# Mutations in a nanobody designed against a response regulatory domain

The target was a bacterial response regulatory domain-containing protein.

Target sequence: MKRIIILNEDLETQMRMYLALSTRYKVEIAEDEAMLMRMIRRKKPRLIFLDGEYSGYAREGKSITKTVRKIKKKYNELHVIAVLNSHANKETNSDHVLYHPVNEKDVRDAVQSLLELSPLTF

Starting nanobody, numbered sequentially along the chain: EVQLQASGGGLVQPGGSLRLSCAASGITLSDYFMSWYRQAPGKQREVVATIFDPDSIYYQDSVEGRFTISRDMAKNTVYLQMNSLKPEDTAVYFCNAIRLGGPINEYWGQGTQVTVSS

The two are predicted to dock like this:
């Protein structure tokens, strides 16, 4: 199964995303950026979710946009979905954007469009 | 050692009721999403209901309003009260415990058969 890693600190969001994806994908949770980066290197996922409410982005010089840029520069074939607050006003340069609160259909559809319908994977 | 002991299955007529129990040992329920899954012959296993706490409960559409998931923290036990049973509810029912947040820990109980038949 293709591997997906979710950077998210909210258990309710984690559970909804896990239930949406776990029948088709190997889903794993990273609770911080350091864990996420180790998991990307070691496990070579096909897709990651980055949560814009991740507490590490509140620190000076940190942002989801910089994280996406760093990840895409090093892992250019890795798909990135950003999950943003509806009040967020950020450009992320991710492959897709979802908004809180997430629902299972939108999560599945976003992943399927990137992993199952991509012209590059044909 | 983690064990999930499911019980309470049986044969019941349409419209009847059953209560499934899942006694857990080796885990604390408050750290886990507790779920009931079911698998009918020739079908994939599907989630029926999930509970994390009283404010975080989910039901499959086909059972909402008929089934109630609950837990007794003192007995470390999860229940599925199944009312207004239909033949399509016939399946093996499984208890599941999953802890999210970093490394995923997932445990499955043995199945208990529920048969709804005239």
């Amino acid at each position: 199964m293709k591997r997906i890693i979710i950077l998210n600190e909210d258990l309710e969001t984690q559970m909804r995303m896990y239930l949406a994806l776990s029948t088709r994908y190997k889903v794993e949770i990273a609770e911080d950026e350091a864990m996420l980066m180790r998991m990307i290197r070691r496990k070579k996922p096909r897709l990651i979710f980055l949560d814009g409410e991740y507490s590490g982005y509140a620190r000076e010089g940190k942002s989801i946009t910089k994280t996406v840029r760093k990840i895409k520069k090093k892992y250019n074939e890795l798909h990135v979905i950003a999950v943003l607050n509806s009040h967020a006003n950020k450009e992320t340069n991710s492959d897709h954007v979802l908004y809180h609160p997430v629902n299972e259909k939108d999560v599945r559809d976003a992943v399927q469009s990137l992993l199952e319908l991509s012209p590059l994977t044909f | 050692e983690v064990q999930l002991q499911a019980s309470g299955g049986g044969l019941v007529q349409p419209g009847g009721s059953l209560r499934l129990s899942c006694a857990a040992s080796g885990i604390t329920l408050s750290d886990y999403f507790m779920s009931w899954y079911r698998q009918a012959p020739g079908k994939q296993r599907e989630v029926v209901a999930t509970i994390f706490d009283p404010d975080s409960i989910y039901y499959q559409d086909s059972v909402e309003g008929r089934f109630t998931i609950s837990r007794d923290m003192a007995k470390n036990t999860v229940y599925l009260q199944m009312n207004s049973l239909k033949p399509e509810d016939t399946a093996v029912y499984f208890c599941n415990a999953i802890r999210l947040g970093g490394p995923i820990n997932e445990y499955w109980g043995q199945g208990t058969q529920v048969t709804v038949s005239s």

All structures and binding outcomes below came from prediction rather than measurement.

## Leucine in place of Phe52, proline in place of Gly102

In the starting nanobody, Phe52 (CDR2) made no stable contact, and Gly102 (CDR3) only grazed target Ile29 and Glu31. In silico, the mutations raised affinity, and this candidate became the template. Leu52 packed against target Leu11 and Glu12, and Pro102 against Glu31 and Met35. This packing probably outweighed the losses, which included a backbone hydrogen bond from binder Gly101 to target Gln14.

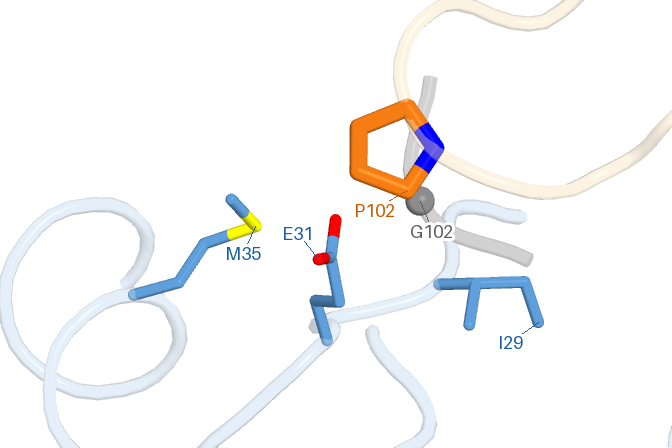
Proline (orange) in place of Gly102 (gray), with target Ile29, Glu31 and Met35 (blue). These views use one predicted model apiece and draw its polar contacts as dashes; the text goes by what most predictions agree on, which may be fewer bonds.

## Phenylalanine in place of Tyr32, proline in place of Met34

Neither CDR1 residue touched the target consistently. The pair was expected to strengthen binding and was carried forward. The new residues also lacked steady contacts, so any benefit was presumably indirect, perhaps through loop shape. Binder Leu52 traded target Leu11 for Met15 and Arg16, while binder Asp53 came near target Glu12.

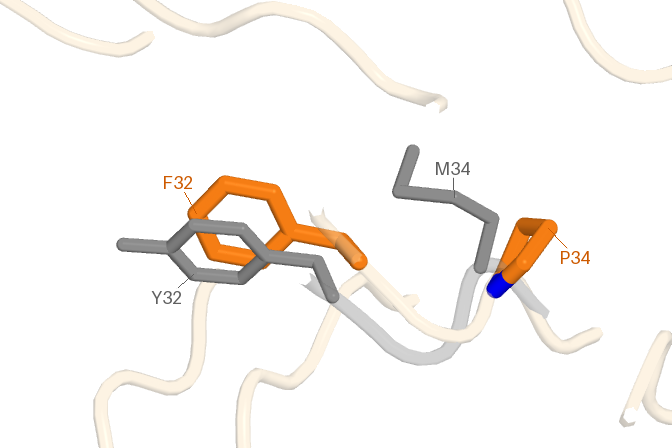
Phenylalanine in place of Tyr32 and proline in place of Met34, with no target residue close enough to draw.

## Methionine in place of Phe33, asparagine in place of Ile98, phenylalanine in place of Leu100, histidine in place of Pro102

Phe33 (CDR1) packed against target Leu11 and Met15. In CDR3, Ile98 and Leu100 shared target Met15 and Tyr18, Leu100 also reached Gln14, and Pro102 met Glu31 and Met35. This candidate was predicted to perform far worse than the template and was dropped. No reliable complex emerged, possibly because four packing residues changed at once.

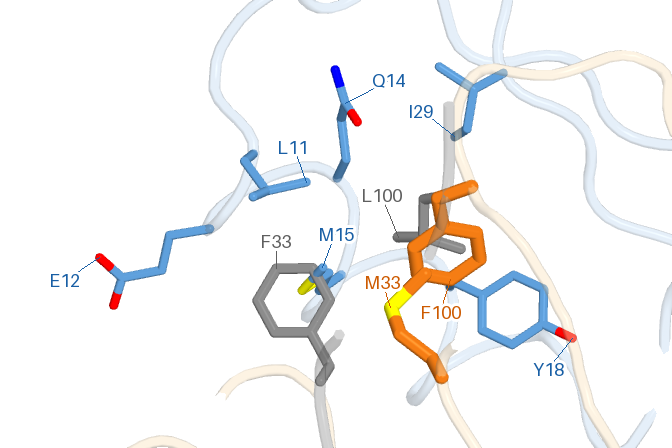
Phenylalanine in place of Leu100 and methionine in place of Phe33, with target Leu11, Glu12, Gln14, Met15, Tyr18 and Ile29.

## Isoleucine in place of Asp53, tyrosine in place of Glu106

Asp53 (CDR2) lay near the similarly charged target Glu12, and Glu106 (CDR3) brushed target Tyr18. Predicted affinity worsened, and the template stayed. Ile53 skimmed Glu12, while Tyr106 had no lasting contact. Removing the charge repulsion was apparently insufficient in this pairing.

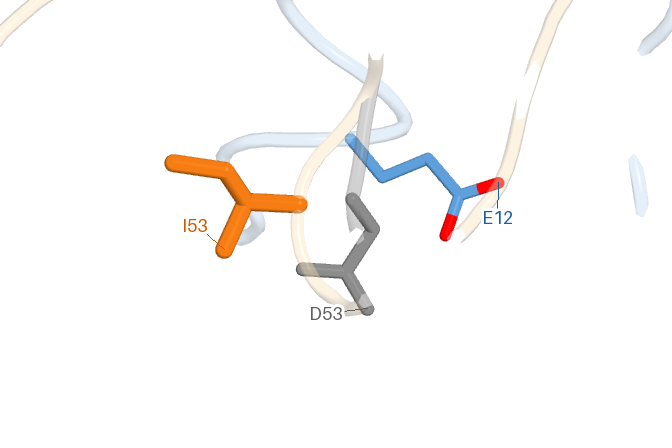
Isoleucine in place of Asp53, with target Glu12.

## Phenylalanine in place of Ile98, serine in place of Pro102

Ile98 rested on target Met15 and Tyr18, and Pro102 on Glu31 and Met35. The computed outcome was strongly negative, and both mutations were discarded. Phe98 additionally reached target Leu19, but Ser102 made only glancing contacts. The nanobody shifted, and its Leu52 lost target Glu12 and Arg16. Extra bulk at 98 or a more flexible loop may have unseated it.

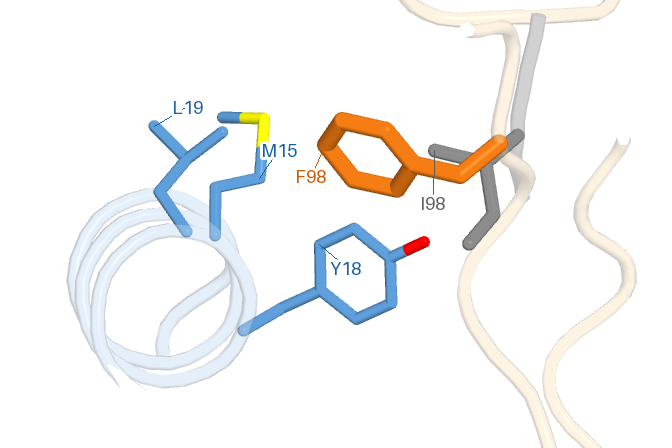
Phenylalanine in place of Ile98, with target Met15, Tyr18 and Leu19.

## Glycine in place of Ser56, threonine in place of Ile104

Ser56 (CDR2) hydrogen-bonded to target Glu12 and Arg16, while Ile104 (CDR3) lightly touched target Tyr18, Val27 and Glu28. Modelled engagement fell, so neither mutation was kept. Neither replacement held a contact. Glycine lacks serine's hydroxyl, making the lost hydrogen bonds a plausible cause.

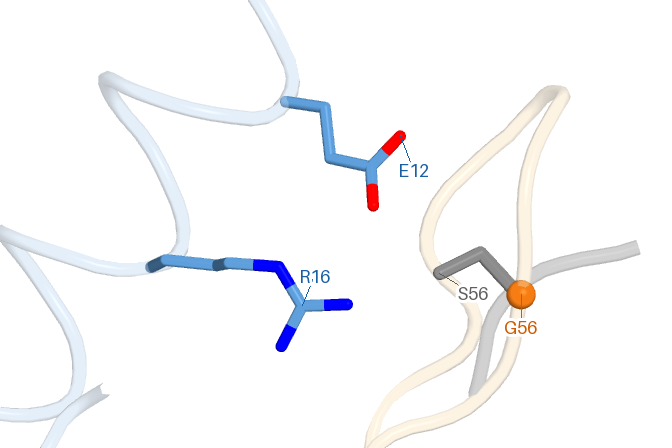
Glycine in place of Ser56, with target Glu12 and Arg16.

## Alanine in place of Ser35, valine in place of Ile104

Ser35 (CDR1) grazed target Met15, and Ile104 sat loosely by target Tyr18, Val27 and Glu28. In silico, affinity declined, leaving the template unchanged. Ala35 lost Met15 and the shorter Val104 lost Glu28, although such marginal contacts explained little.

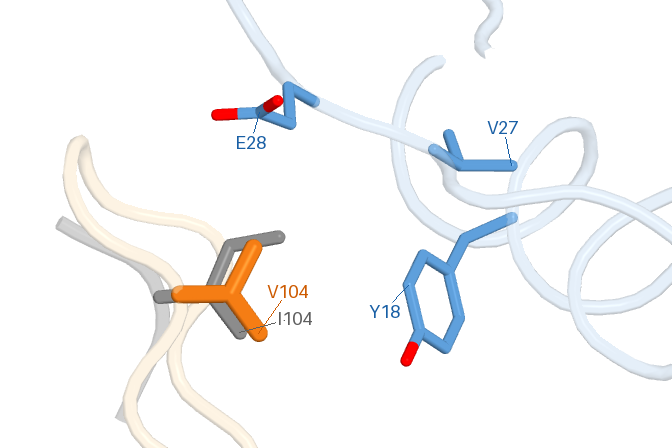
Valine in place of Ile104, with target Tyr18, Val27 and Glu28.

## Tryptophan in place of Tyr58, valine in place of Ile104

Tyr58 (CDR2) packed against target Leu19 and Glu104, while binder Ile104 skimmed target Tyr18, Val27 and Glu28. Binding was expected to weaken, and the candidate was set aside. Trp58 kept both partners and added a hydrogen bond to Glu104, and Val104 packed against Tyr18. These contacts did not account for the decline.

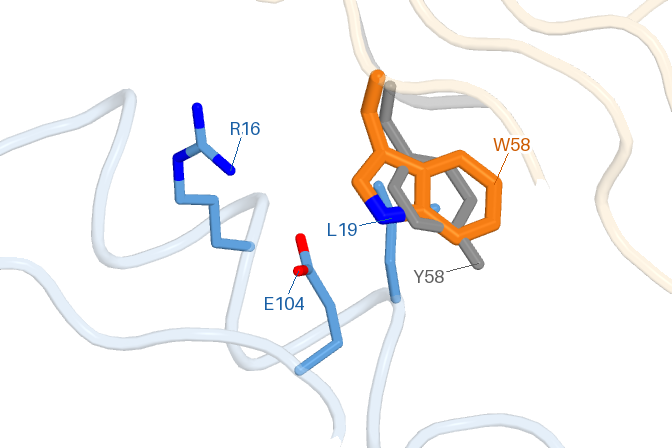
Tryptophan in place of Tyr58, with target Arg16, Leu19 and Glu104.

## Leucine in place of Phe33, asparagine in place of Asp53, methionine in place of Tyr58, serine in place of Leu100

Phe33, Tyr58 and Leu100 together covered target Leu11, Gln14, Met15, Tyr18, Leu19 and Glu104, and Asp53 neighbored target Glu12. The candidate fared far worse than the template in prediction and was dropped. It could not be placed with confidence, perhaps because two aromatic rings and a leucine were lost from a largely nonpolar interface.

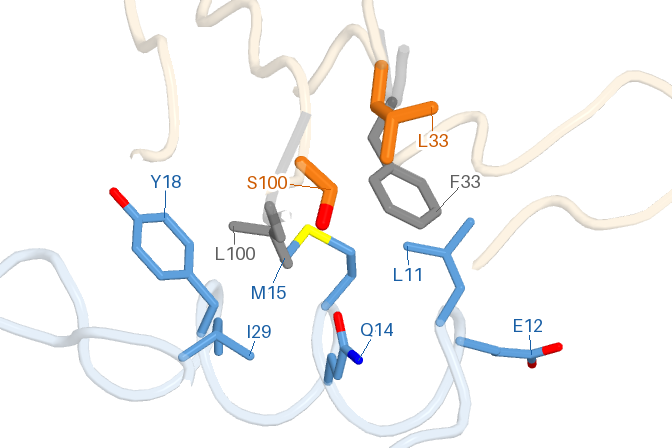
Serine in place of Leu100 and leucine in place of Phe33, with target Leu11, Glu12, Gln14, Met15, Tyr18 and Ile29.

## Valine in place of Phe33, leucine in place of Ile104

Phe33 spanned target Leu11 and Met15, whereas Ile104 made only light contacts around target Tyr18. Predicted affinity worsened sharply, and the template stood. Val33 reached only Met15, and Leu104 remained peripheral. Binder Glu106 gained a hydrogen bond to Tyr18, but binder Thr50, Ser56 and Tyr58 each lost a contact, suggesting that CDR2 depended on the ring at 33.

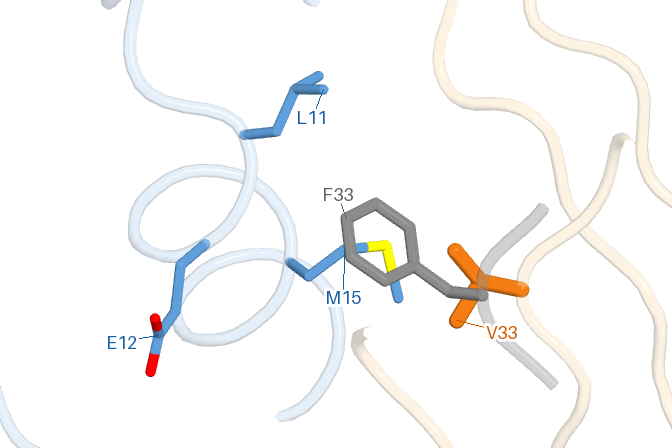
Valine in place of Phe33, with target Leu11, Glu12 and Met15.

## Phenylalanine in place of Leu52, phenylalanine in place of Tyr58, arginine in place of Ile98, isoleucine in place of Leu100

Leu52 contacted target Glu12, Met15 and Arg16, and Tyr58 met target Leu19 and Glu104. Ile98 and Leu100 covered target Met15 and Tyr18. The computed result was far poorer, and nothing was carried forward. No dependable binding mode appeared. A charged arginine facing nonpolar residues was one possible cause among the four mutations.

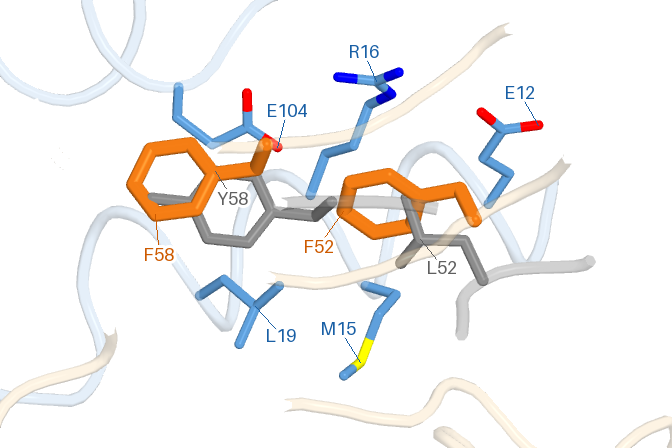
Phenylalanine in place of both Leu52 and Tyr58, with target Glu12, Met15, Arg16, Leu19 and Glu104.

## Leucine in place of Thr28, serine in place of Asp53, threonine in place of Asp55, valine in place of Ile98

Thr28 (CDR1) and Asp55 (CDR2) had no regular partners. Asp53 sat near target Glu12, and Ile98 packed against target Met15 and Tyr18. Modelled engagement improved, and this candidate became the template. Leu28 and Thr55 stayed off the target, Ser53 brushed Glu12, and Val98 kept both contacts. Binder Ile104 and Glu106 now packed against Tyr18, with Glu106 also hydrogen-bonding to it. Less charge repulsion and a closer CDR3 fit may both have helped, but no mutation was isolated.

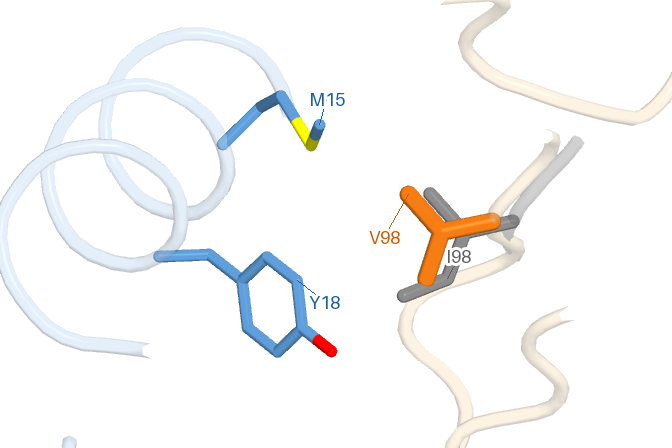
Valine in place of Ile98, with target Met15 and Tyr18.

## Leucine in place of Tyr58, alanine in place of Leu100

Tyr58 lay against target Leu19 and Glu104, and Leu100 against target Gln14, Met15 and Tyr18. In silico, the pair lowered affinity and was not retained. Leu58 packed against target Arg16 instead, Ala100 kept only faint contacts, and binder Val47 lost Leu19. New contacts from binder Gly101 and Pro102 apparently could not offset the reduced nonpolar coverage.

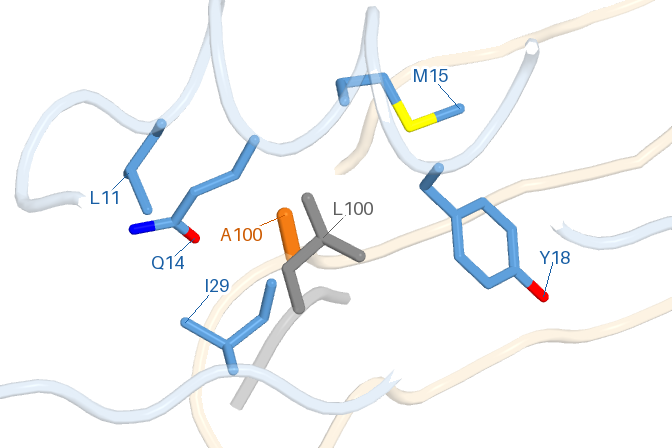
Alanine in place of Leu100, with target Leu11, Gln14, Met15, Tyr18 and Ile29.

## Isoleucine in place of Thr50, alanine in place of Tyr58

Thr50 (CDR2) packed against target Met15 and Leu19, and Tyr58 against Leu19 and Glu104. Weaker binding was expected, so the template remained. Ile50 preserved its partners, but Ala58 had none, and binder Ser56 lost its hydrogen bond to target Arg16. Removal of the ring was the likelier cause.

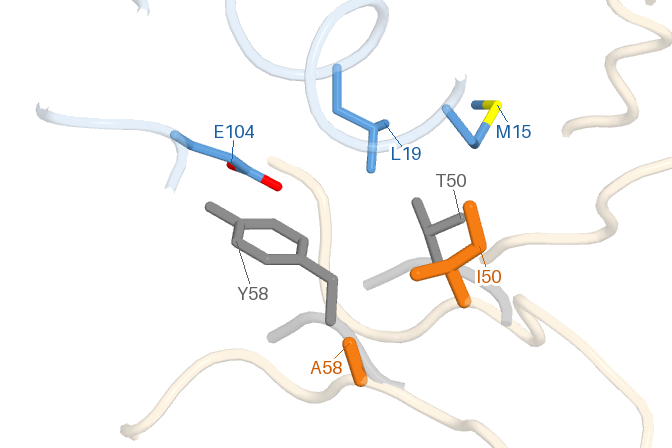
Isoleucine in place of Thr50 and alanine in place of Tyr58, with target Met15, Leu19 and Glu104.

## Leucine in place of Phe33, phenylalanine in place of Ile104

Phe33 covered target Leu11 and Met15, and Ile104 rested on target Tyr18. The candidate was predicted to fall far below the template and was discarded. Both replacements kept those partners, and only binder Glu106's packing against Tyr18 disappeared. The contacts left the size of the drop unexplained.

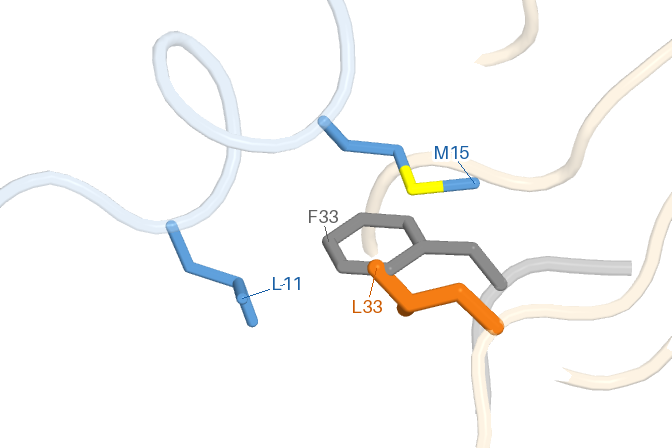
Leucine in place of Phe33, with target Leu11 and Met15.

## Aspartate in place of Phe33, glutamine in place of Glu106

Phe33 packed against target Leu11 and Met15, while Glu106 both packed against and hydrogen-bonded to target Tyr18. Predicted affinity fell steeply, and the template was kept. Asp33 lost Leu11, and Gln106 retained only the hydrogen bond. A small, charged side chain probably suited the nonpolar patch at 33 poorly.

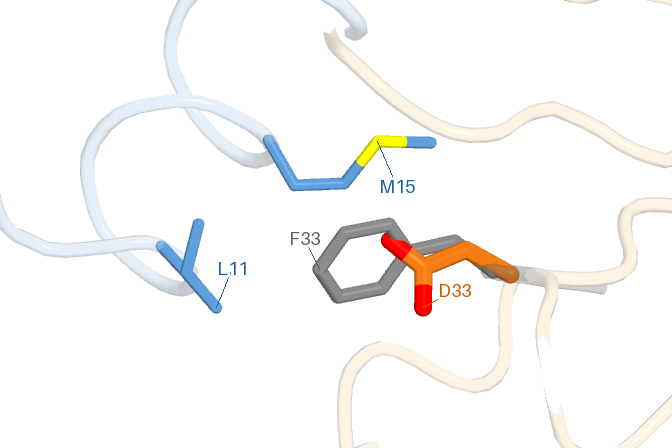
Aspartate in place of Phe33, with target Leu11 and Met15.

## Final design and target preferences

The best design was the last template, carrying Leu28, Phe32, Pro34, Leu52, Ser53, Thr55, Val98 and Pro102. It was predicted to bind far better than the starting nanobody, with moderate confidence in its interface.

Final sequence: EVQLQASGGGLVQPGGSLRLSCAASGILLSDFFPSWYRQAPGKQREVVATILSPTSIYYQDSVEGRFTISRDMAKNTVYLQMNSLKPEDTAVYFCNAVRLGPPINEYWGQGTQVTVSS

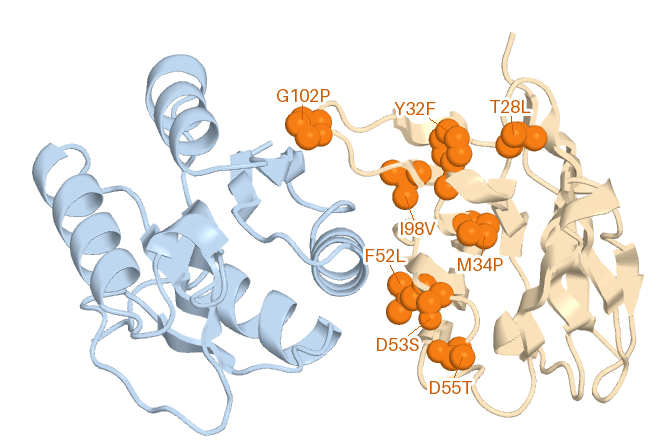
The final complex, with the target pale blue, the binder pale orange and side chains that differ from the start as orange spheres.

The predictions favored nonpolar coverage of the target's helical face at Leu11, Met15, Tyr18 and Leu19. The binder supplied this through aromatic Phe33 and Tyr58, aliphatic Val47, Leu52, Val98, Leu100 and Ile104, and compact Thr50, while its Pro102 extended the packing to target Glu31 and Met35. Favored polar contacts joined the binder's small Ser56 to target Glu12 and Arg16, and its Glu106 to target Tyr18. Neutral serine at binder position 53 avoided placing an acid beside Glu12.

The predictions disfavored every candidate that replaced binder Phe33, Tyr58, Leu100 or Ile104, with consistently large losses when Phe33 changed. They also disfavored candidates that removed Ser56 or Pro102, or put a bulky or polar residue at 98. Because mutations always came in groups, these preferences remained inferences.